Interviewer: How does a small protein grip a surface that mixes arginines, exposed backbone and a few nonpolar side chains? That is the problem at this site on a carboxymuconolactone decarboxylase-like domain-containing protein from Pseudonocardiaceae.

The target is: MADYDRGVELLQRLGGVARPAVLELFEGVGAADFGAEAVAFVYGGVYQRPDLSLRHRQLVTVAALSTLGYAQAQLDFHHTAARNLGCTEQELREAAGTAGEVGALDERSRLLVLVAASTARGGVGPELREHLLRLRDSGGERAAVEVILHTAVYAGFPAALNALAIAREVLRPGG

The starting 70-residue minibinder is: SLSKEERFLKRSEEEVPKYFEPGKFEKALGKYLKKNNMTASQFLNRYQDQVESDDDYDLEILLRYVEENA

Modelled complex:
């Protein structure tokens, strides 16, 4: 349960509330044990990995959810969490892929956002490969992999596994 | 006048009171670096986004990770 307690603490921090609504939702459908496992895995596990900062995790979450297009409530939650972590509205509009919104994200953050969006969209292998190569060339290869792992939470393991196969080819430590 | 490595260790020790034992993190870091055949400079470069974050939660995550994987 250490992962659960740690996960609840982070979820409370991101939401600014003592009682996370997601746990009530799982309880309300008779799946409270699944809800506890989900919180432990996502916020007590995935979010506790060190290769990606909490700020970057919110930016890539906004990118993934905006790409999926069907999860407005979750997007609203993470938009608010990102603002509380110091992300600007301009950064979040760029991360969401808003037309004409450019130049707010630094190069590292822009590439991480593009990896998340490409992973969530699927079927854009050449585009994803390009972003991964630029991250590799700038020393960001560990963060790139972490973004793909992070995106599995939102886009599902199949999307993440396809992206990981590309990352294995592009980011291979052959040197 | 402190080097990047000295500043990281100093900040990490100030966050380490959670463990009650002075030097616990530095010992864990040494074991982690040896286990992973990694220099302190390589470690700081790899995790610079976490080390240089204004959010102490990122540092706490990194410190816990090192301890658990030492």
């Amino acid at each position: 349960m250490a992962d659960y307690d740690r996960g609840v603490e982070l979820l409370q921090r991101l939401g600014g509330v003592a009682r996370p609504a997601v746990l009530e939702l799982f309880e309300g459908v008779g799946a409270a044990d699944f809800g506890a496992e989900a919180v432990a895995f996502v916020y007590g596990g995935v979010y506790q990995r060190p290769d990606l900062s909490l700020r970057h995790r919110q930016l890539v979450t906004v990118a993934a959810l905006s790409t999926l297009g069907y999860a407005q409530a979750q997007l609203d939650f993470h938009h608010t969490a990102a603002r509380n972590l110091g992300c600007t509205e301009q950064e979040l509009r760029e991360a969401a892929g808003t037309a004409g919104e450019v130049g707010a994200l630094d190069e590292r953050s822009r590439l991480l956002v593009l990896v998340a969006a490409s992973t969530a969209r699927g079927g854009v292998g050449p585009e994803l490969r390009e972003h991964l190569l630029r991250l590799r060339d700038s020393g960001g290869e560990r963060a790139a992999v972490e973004v793909i792992l992070h995106t599995a939470v939102y886009a599902g393991f199949p999307a993440a596994l396809n992206a990981l196969a590309i990352a294995r080819e592009v980011l291979r430590p052959g040197g | 006048s402190l080097s990047k490595e000295e500043r990281f260790l100093k900040r990490s020790e100030e966050e380490v009171p959670k463990y009650f034992e002075p030097g616990k993190f530095e010992k864990a870091l040494g074991k982690y670096l040896k286990k992973n055949n990694m220099t302190a400079s390589q470690f700081l470069n790899r995790y610079q986004d976490q080390v240089e974050s204004d959010d102490d939660y990122d540092l706490e995550i990194l410190l816990r990770y090192v301890e658990e994987n030492a």

Designer: It has to offer partners to charged and polar groups while covering the nonpolar ones. The starting binder lays helices 3 and 4 across the target's loop from Arg49 to Ser53 and the neighboring helices. Every structure and every gain, loss or tie here is a computed estimate, with nothing measured. Each variant is compared with its parent, the best design up to that point.

Interviewer: What does Q50T do, in the binder's helix 3?

Designer: It ranks higher and becomes the parent. Thr50 keeps the glutamine's hydrogen bond to the backbone of target Pro50, though not its packing against Pro50 and Asp51. Meanwhile, binder Asp49 settles against target His56, and binder Leu62 against Pro50. The shorter side chain may let its neighbors approach more closely.

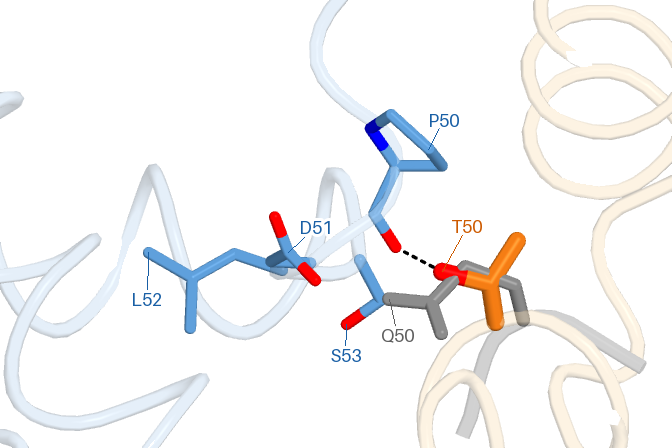
Q50T beside target Pro50, Asp51, Leu52 and Ser53, with the old side chain gray, the new one orange and target residues blue. Only one of the repeated predictions is pictured each time, with dashes for its possible hydrogen bonds; only those that persist from model to model count as bonds in the text.

Interviewer: And K31R, in helix 2?

Designer: The predicted effect is neutral, so the parent stays. Neither lysine nor arginine makes lasting contact with the target, and the charge is unchanged.

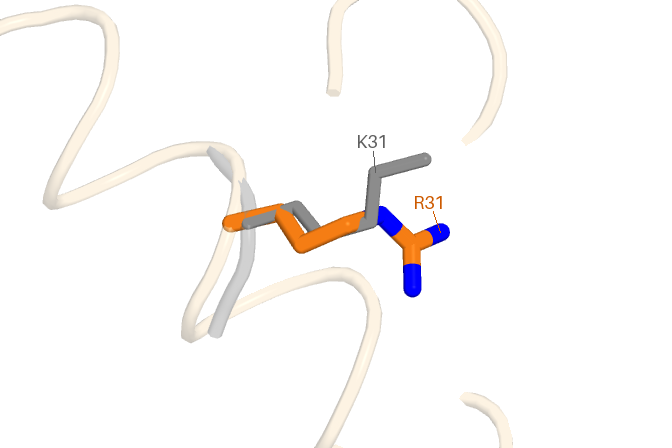
K31R, with no target residue near enough to draw.

Interviewer: What about K24R, in the same helix?

Designer: It ranks level with the parent and is not kept. This too exchanges one positive side chain for another away from the interface.

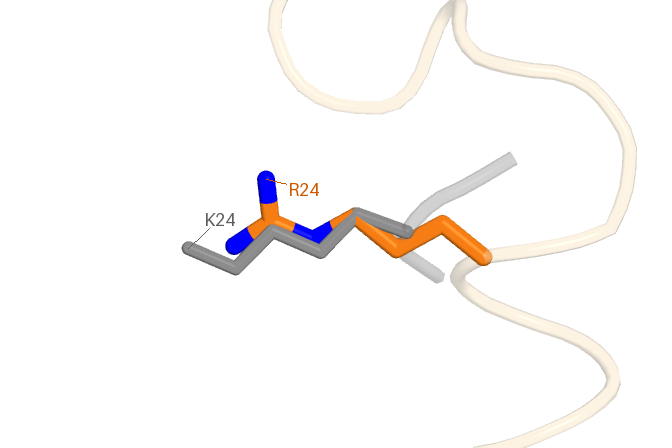
K24R, with no target residue in range.

Interviewer: How does K4R/E13R fare, in helix 1?

Designer: It is predicted to bind better, and both mutations carry forward. Neither binder position holds a contact with the target before or after, so the interface offers no explanation, and I cannot say which mutation helps.

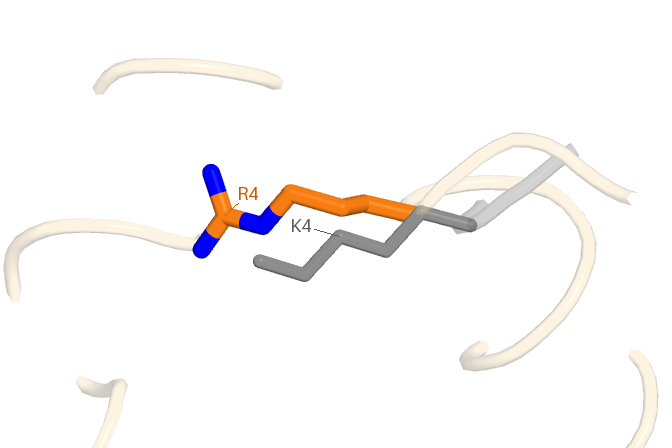
K4R, with no target residue close enough to show.

Interviewer: What happens with Y47K/R64Q, in helices 3 and 4?

Designer: It ranks far lower, with no reliable bound structure. In the parent, binder Tyr47 rests on target Pro50 and Asp51. Binder Arg64 lies against target Arg6, despite their like charges, and hydrogen-bonds to target Gln48. Losing aromatic cover over the proline could outweigh any relief from repulsion, but the two mutations cannot be separated.

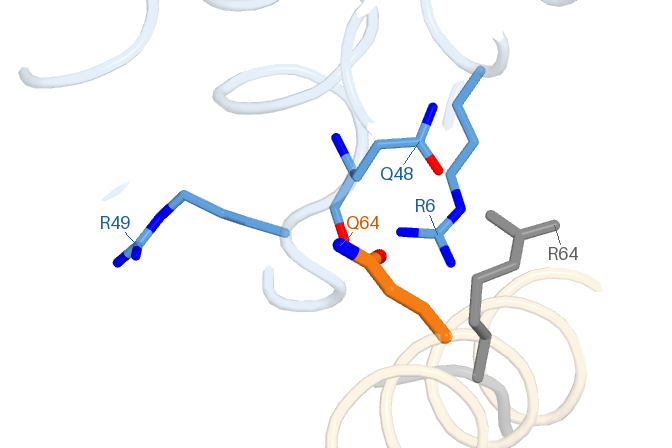
R64Q laid onto the parent's pose, near target Arg6, Gln48 and Arg49.

Interviewer: And Q48F, in the binder's helix 3?

Designer: That is predicted to be strongly deleterious, and the binder's placement becomes uncertain. Binder Gln48 only grazes target Arg108 and Gly139, yet this mutation alone does the damage. A rigid, nonpolar ring may fit poorly beside a charged group and exposed backbone.

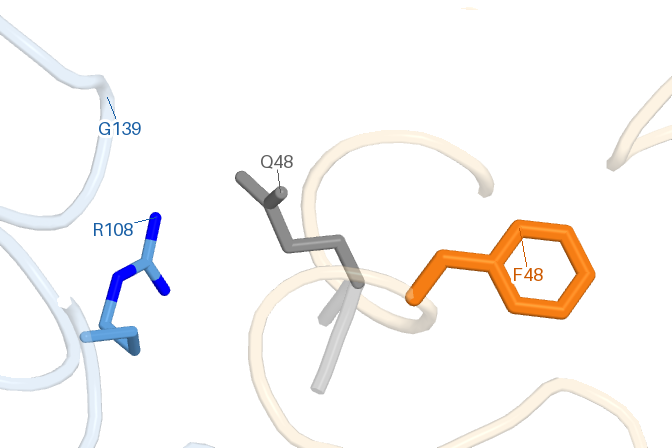
Q48F laid onto the parent's pose, near target Arg108 and Gly139.

Interviewer: What does L63M do, in helix 4?

Designer: It is predicted to be neutral and is left behind. Although this helix lies on the target, neither side chain at position 63 engages it, and both are nonpolar and similar in size.

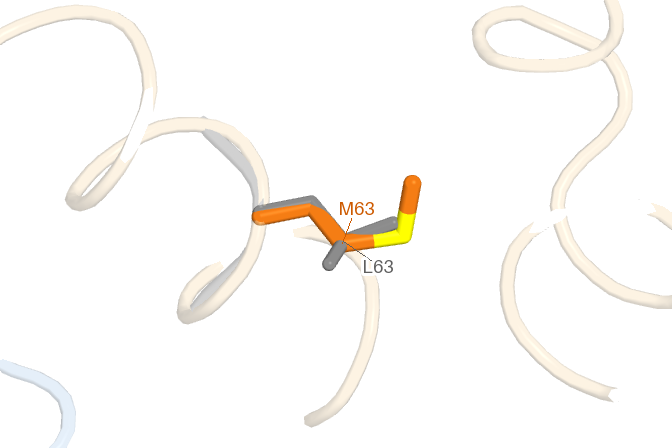
L63M, with no target residue within drawing distance.

Interviewer: How about D58E/Y65F, also in helix 4?

Designer: It is predicted to bind worse. Binder Asp58 sits against target Ser53 and hydrogen-bonds to the backbone of Leu54. Glu58 keeps that, packs on Leu54 and also bonds to the backbone of target Arg55. Phe65, like the tyrosine, touches target Pro50, but binder Ile61 loses contact with that proline. The longer acid might shift the helix, or the missing hydroxyl might matter. Added contacts do not guarantee a better fit.

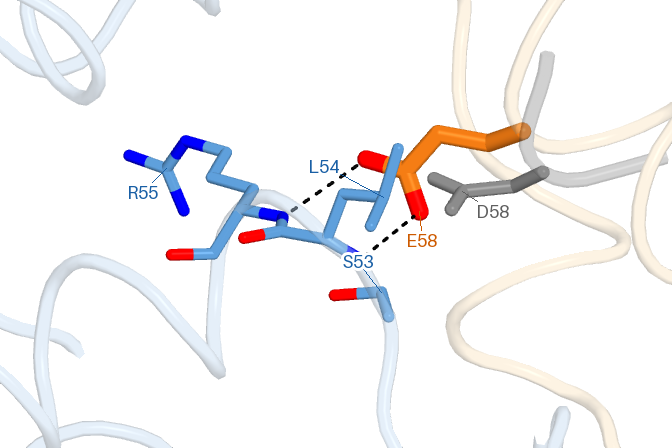
D58E beside target Ser53, Leu54 and Arg55.

Interviewer: What of I61V/L62T, in the middle of that helix?

Designer: The predicted effect is strongly negative. In the parent, binder Ile61 packs against target Gln48 and Pro50, and binder Leu62 against Pro50. Neither replacement keeps a stable contact, and the binder adopts a different pose. Together, the smaller side chains probably leave too little nonpolar surface to hold the proline.

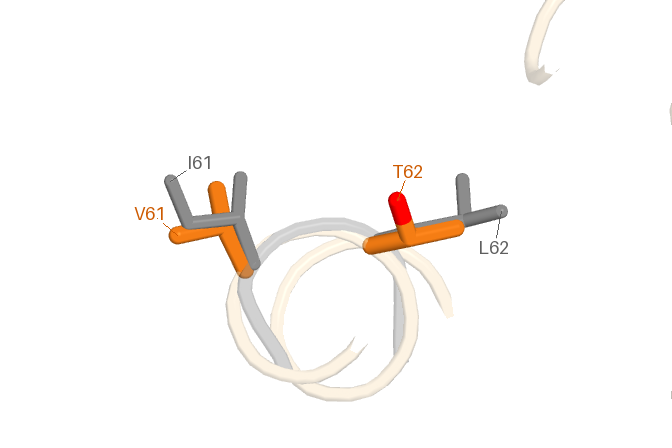
I61V/L62T, with the parent laid onto the variant's pose and no target residue near enough to draw.

Interviewer: And Q48L/D58G, across helices 3 and 4?

Designer: It ranks much lower. Binder Leu48 loses the glutamine's light touch on target Arg108 and Gly139. Gly58 merely brushes target Leu54, without the aspartate's backbone hydrogen bond or its contact with Ser53, and binder Ile61 comes off target Pro50. Glycine also tends to loosen helices. Either mutation could be responsible.

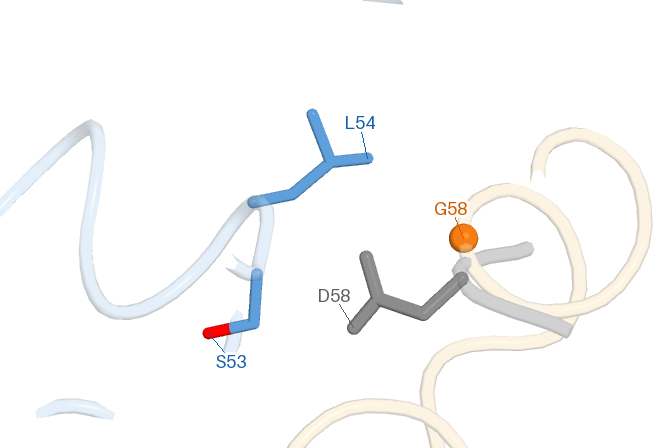
D58G beside target Ser53 and Leu54.

Interviewer: What comes of Y57E/E68H, at either end of helix 4?

Designer: It ranks about the same, so the parent stands. Binder Tyr57 covers target Leu10, Arg13 and Leu54. Glu57 gives up Leu10 but keeps the others and forms a salt bridge with Arg13. Binder His68 loses the glutamate's bridge to target Arg6 and just reaches Met1. The gains and losses may cancel.

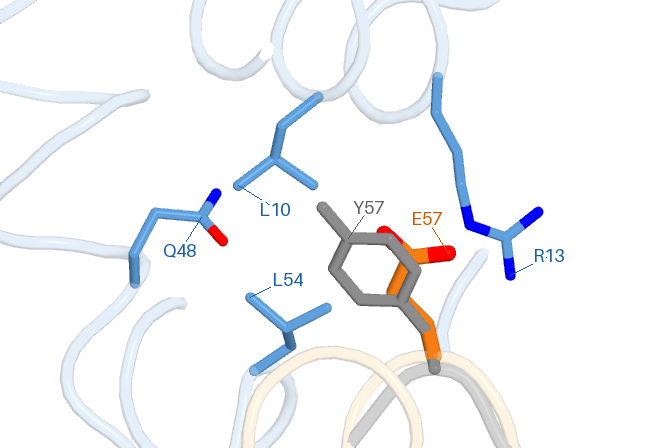
Y57E near target Leu10, Arg13, Gln48 and Leu54.

Interviewer: What about L62Y?

Designer: It is predicted to bind far worse, and no trustworthy pose emerges. Binder Leu62 lies directly against target Pro50. Tyrosine is longer, flatter and tipped with a hydroxyl, so I infer that this spot needs something close to leucine in shape and character.

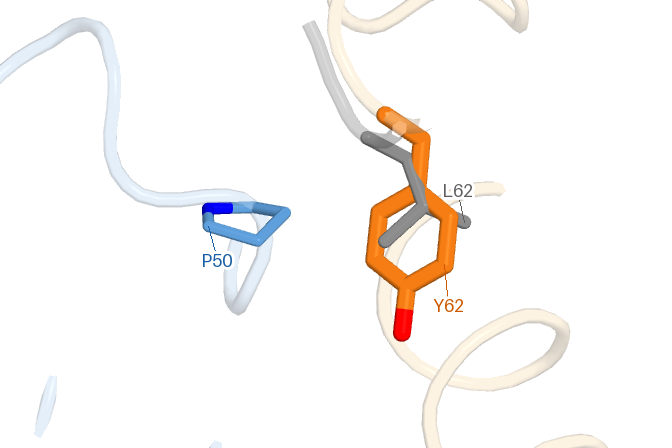
L62Y laid onto the parent's pose, beside target Pro50.

Interviewer: How does V16A/E68R turn out, in helices 1 and 4?

Designer: It is predicted to be beneficial and becomes the parent. Binder position 16 stays clear of the target. Binder Arg68 packs against target Met1 in place of the glutamate's salt bridge to Arg6, and binder Glu60 now pairs with Arg6 instead. Binder Arg64 loses its hydrogen bond to target Gln48. The rearranged pairing may help, but neither mutation can be credited alone.

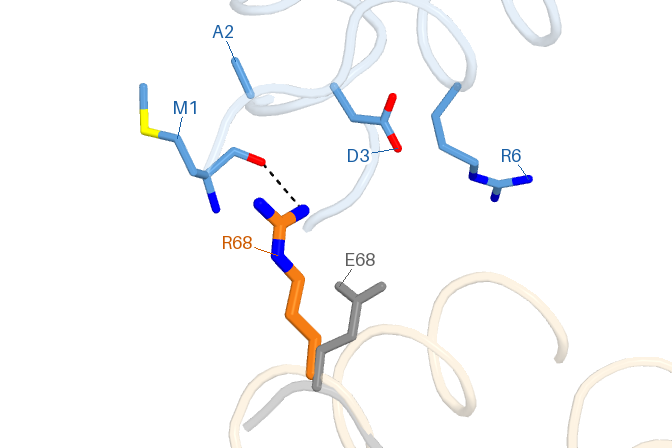
E68R near target Met1, Ala2, Asp3 and Arg6.

Interviewer: And D49N, in helix 3?

Designer: It ranks lower. Binder Asp49 packs against target His56 and forms a salt bridge with Arg108. Asn49 keeps the packing, hydrogen-bonds to Arg108 and adds a bond to the backbone of target Asp51. Since the shape hardly changes, the lost negative charge is the likely cause.

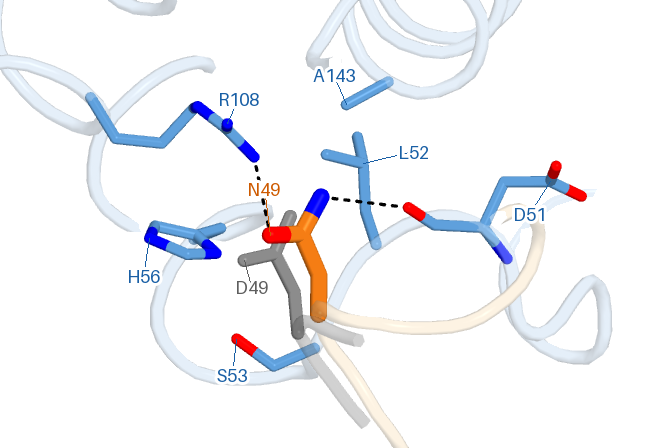
D49N among target Asp51, Ser53, His56 and Arg108.

Interviewer: What does D55Y/R68K do, in the loop before helix 4 and at that helix's far end?

Designer: The predicted effect is neutral, and neither is kept. Binder position 55 trades a salt bridge with target Arg13 for packing on Leu85, while position 68 trades packing on target Met1 for a salt bridge with Asp3. Binder Tyr57 gains a hydrogen bond to target Arg6, and binder Asp49 and Asp58 add packing on target Arg108 and Leu54, respectively. These edges seem to allow alternative solutions.

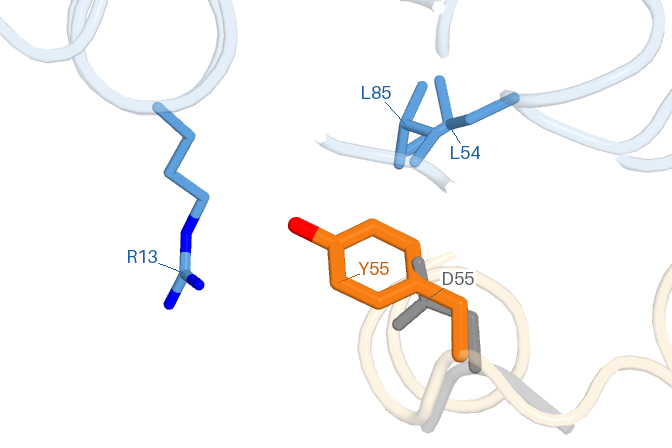
D55Y near target Arg13, Leu54 and Leu85.

Interviewer: How about D49V/D58L?

Designer: That ranks far lower, without a dependable pose. Nonpolar side chains can supply neither binder Asp49's salt bridge to target Arg108 nor binder Asp58's hydrogen bond to the Leu54 backbone. Stranding those polar groups is probably costly, though each mutation's share is unknown.

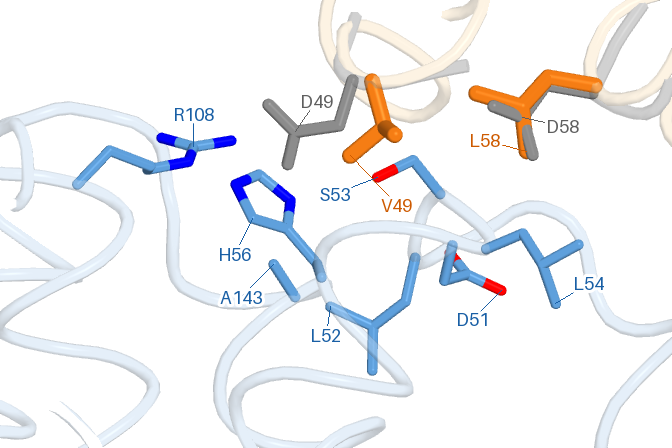
D49V/D58L laid onto the parent's pose, near target Ser53, Leu54, His56 and Arg108.

Interviewer: What happens with L62R?

Designer: The predicted effect is heavily negative, and the complex cannot be modelled with confidence. A long, charged side chain replaces binder Leu62 against target Pro50. As with tyrosine, extra length and polarity appear to suit this nonpolar contact badly.

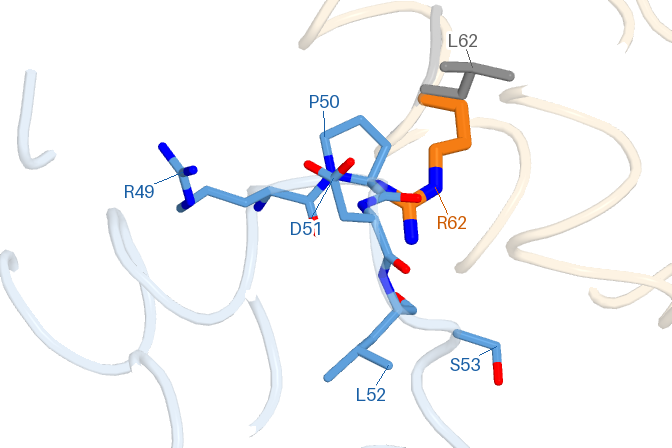
L62R laid onto the parent's pose, beside the target loop from Arg49 to Ser53.

Interviewer: And Y57E/Y65K, in helix 4?

Designer: It is predicted to bind much worse, with no settled pose. The binder gives up the Tyr57 ring over target Leu10, Arg13 and Leu54, and the Tyr65 ring against target Arg49 and Pro50. Y57E was tolerated earlier, so suspicion falls on Lys65, which would put a positive charge near Arg49. That case had a different parent and partner mutation, however, so this remains an inference.

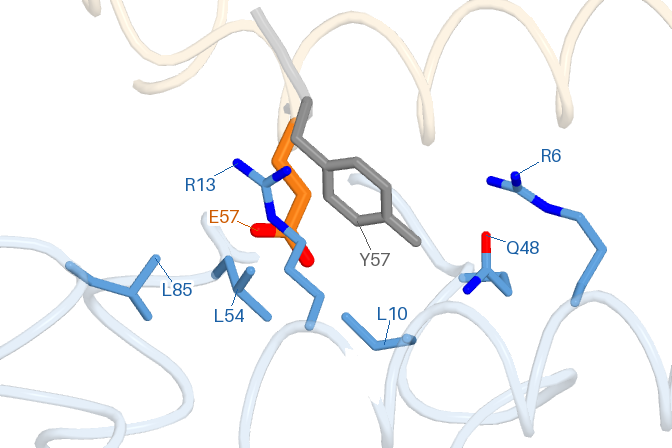
Y57E laid onto the parent's pose, near target Arg6, Leu10, Arg13 and Leu54.

Interviewer: Which design comes out best overall?

Designer: The one carrying K4R/E13R/V16A/Q50T/E68R. It ranks far higher than the start, and its interface is predicted with confidence.

Its sequence is: SLSREERFLKRSREEAPKYFEPGKFEKALGKYLKKNNMTASQFLNRYQDTVESDDDYDLEILLRYVERNA

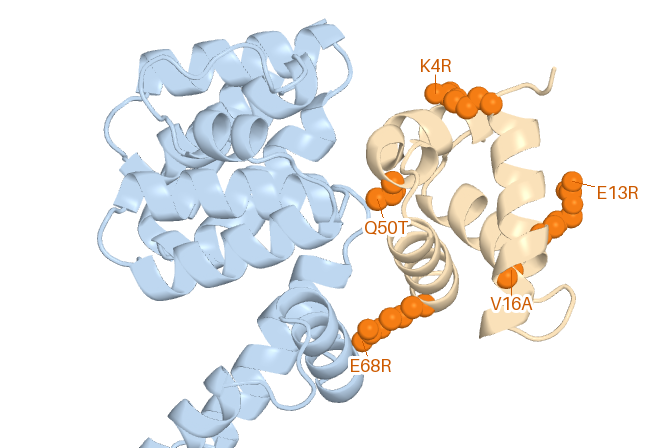
The final complex, with the target pale blue, the binder pale orange and side chains that differ from the start as orange spheres.

Interviewer: So what does this target want from a binder?

Designer: The predictions favor close nonpolar packing around target Pro50, supplied by binder Tyr47, Ile61, Leu62 and Tyr65, with leucine preferred at 62. Beside them, they favor the compact Thr50, hydrogen-bonded to the proline's backbone.

Around that center they favor well-placed polar groups: binder Asp49 paired with target Arg108, binder Asp58 on the backbone of target Leu54, and binder Gln48, which in the best design hydrogen-bonds to the backbone of target Gly139. Salt bridges join binder Arg46, Asp55 and Glu60 to target Asp51, Arg13 and Arg6, respectively. Binder positions 55, 57 and 68 appear more flexible, accepting either packing or charge pairing in the combinations tried.

The predictions disfavor a ring at binder position 48, a neutral residue at 49, a bulky or charged one at 62, and shrinking 61 and 62 together. With less certainty, because those mutations come in pairs, they also argue against replacing Asp58 or putting lysine in place of Tyr47 or Tyr65.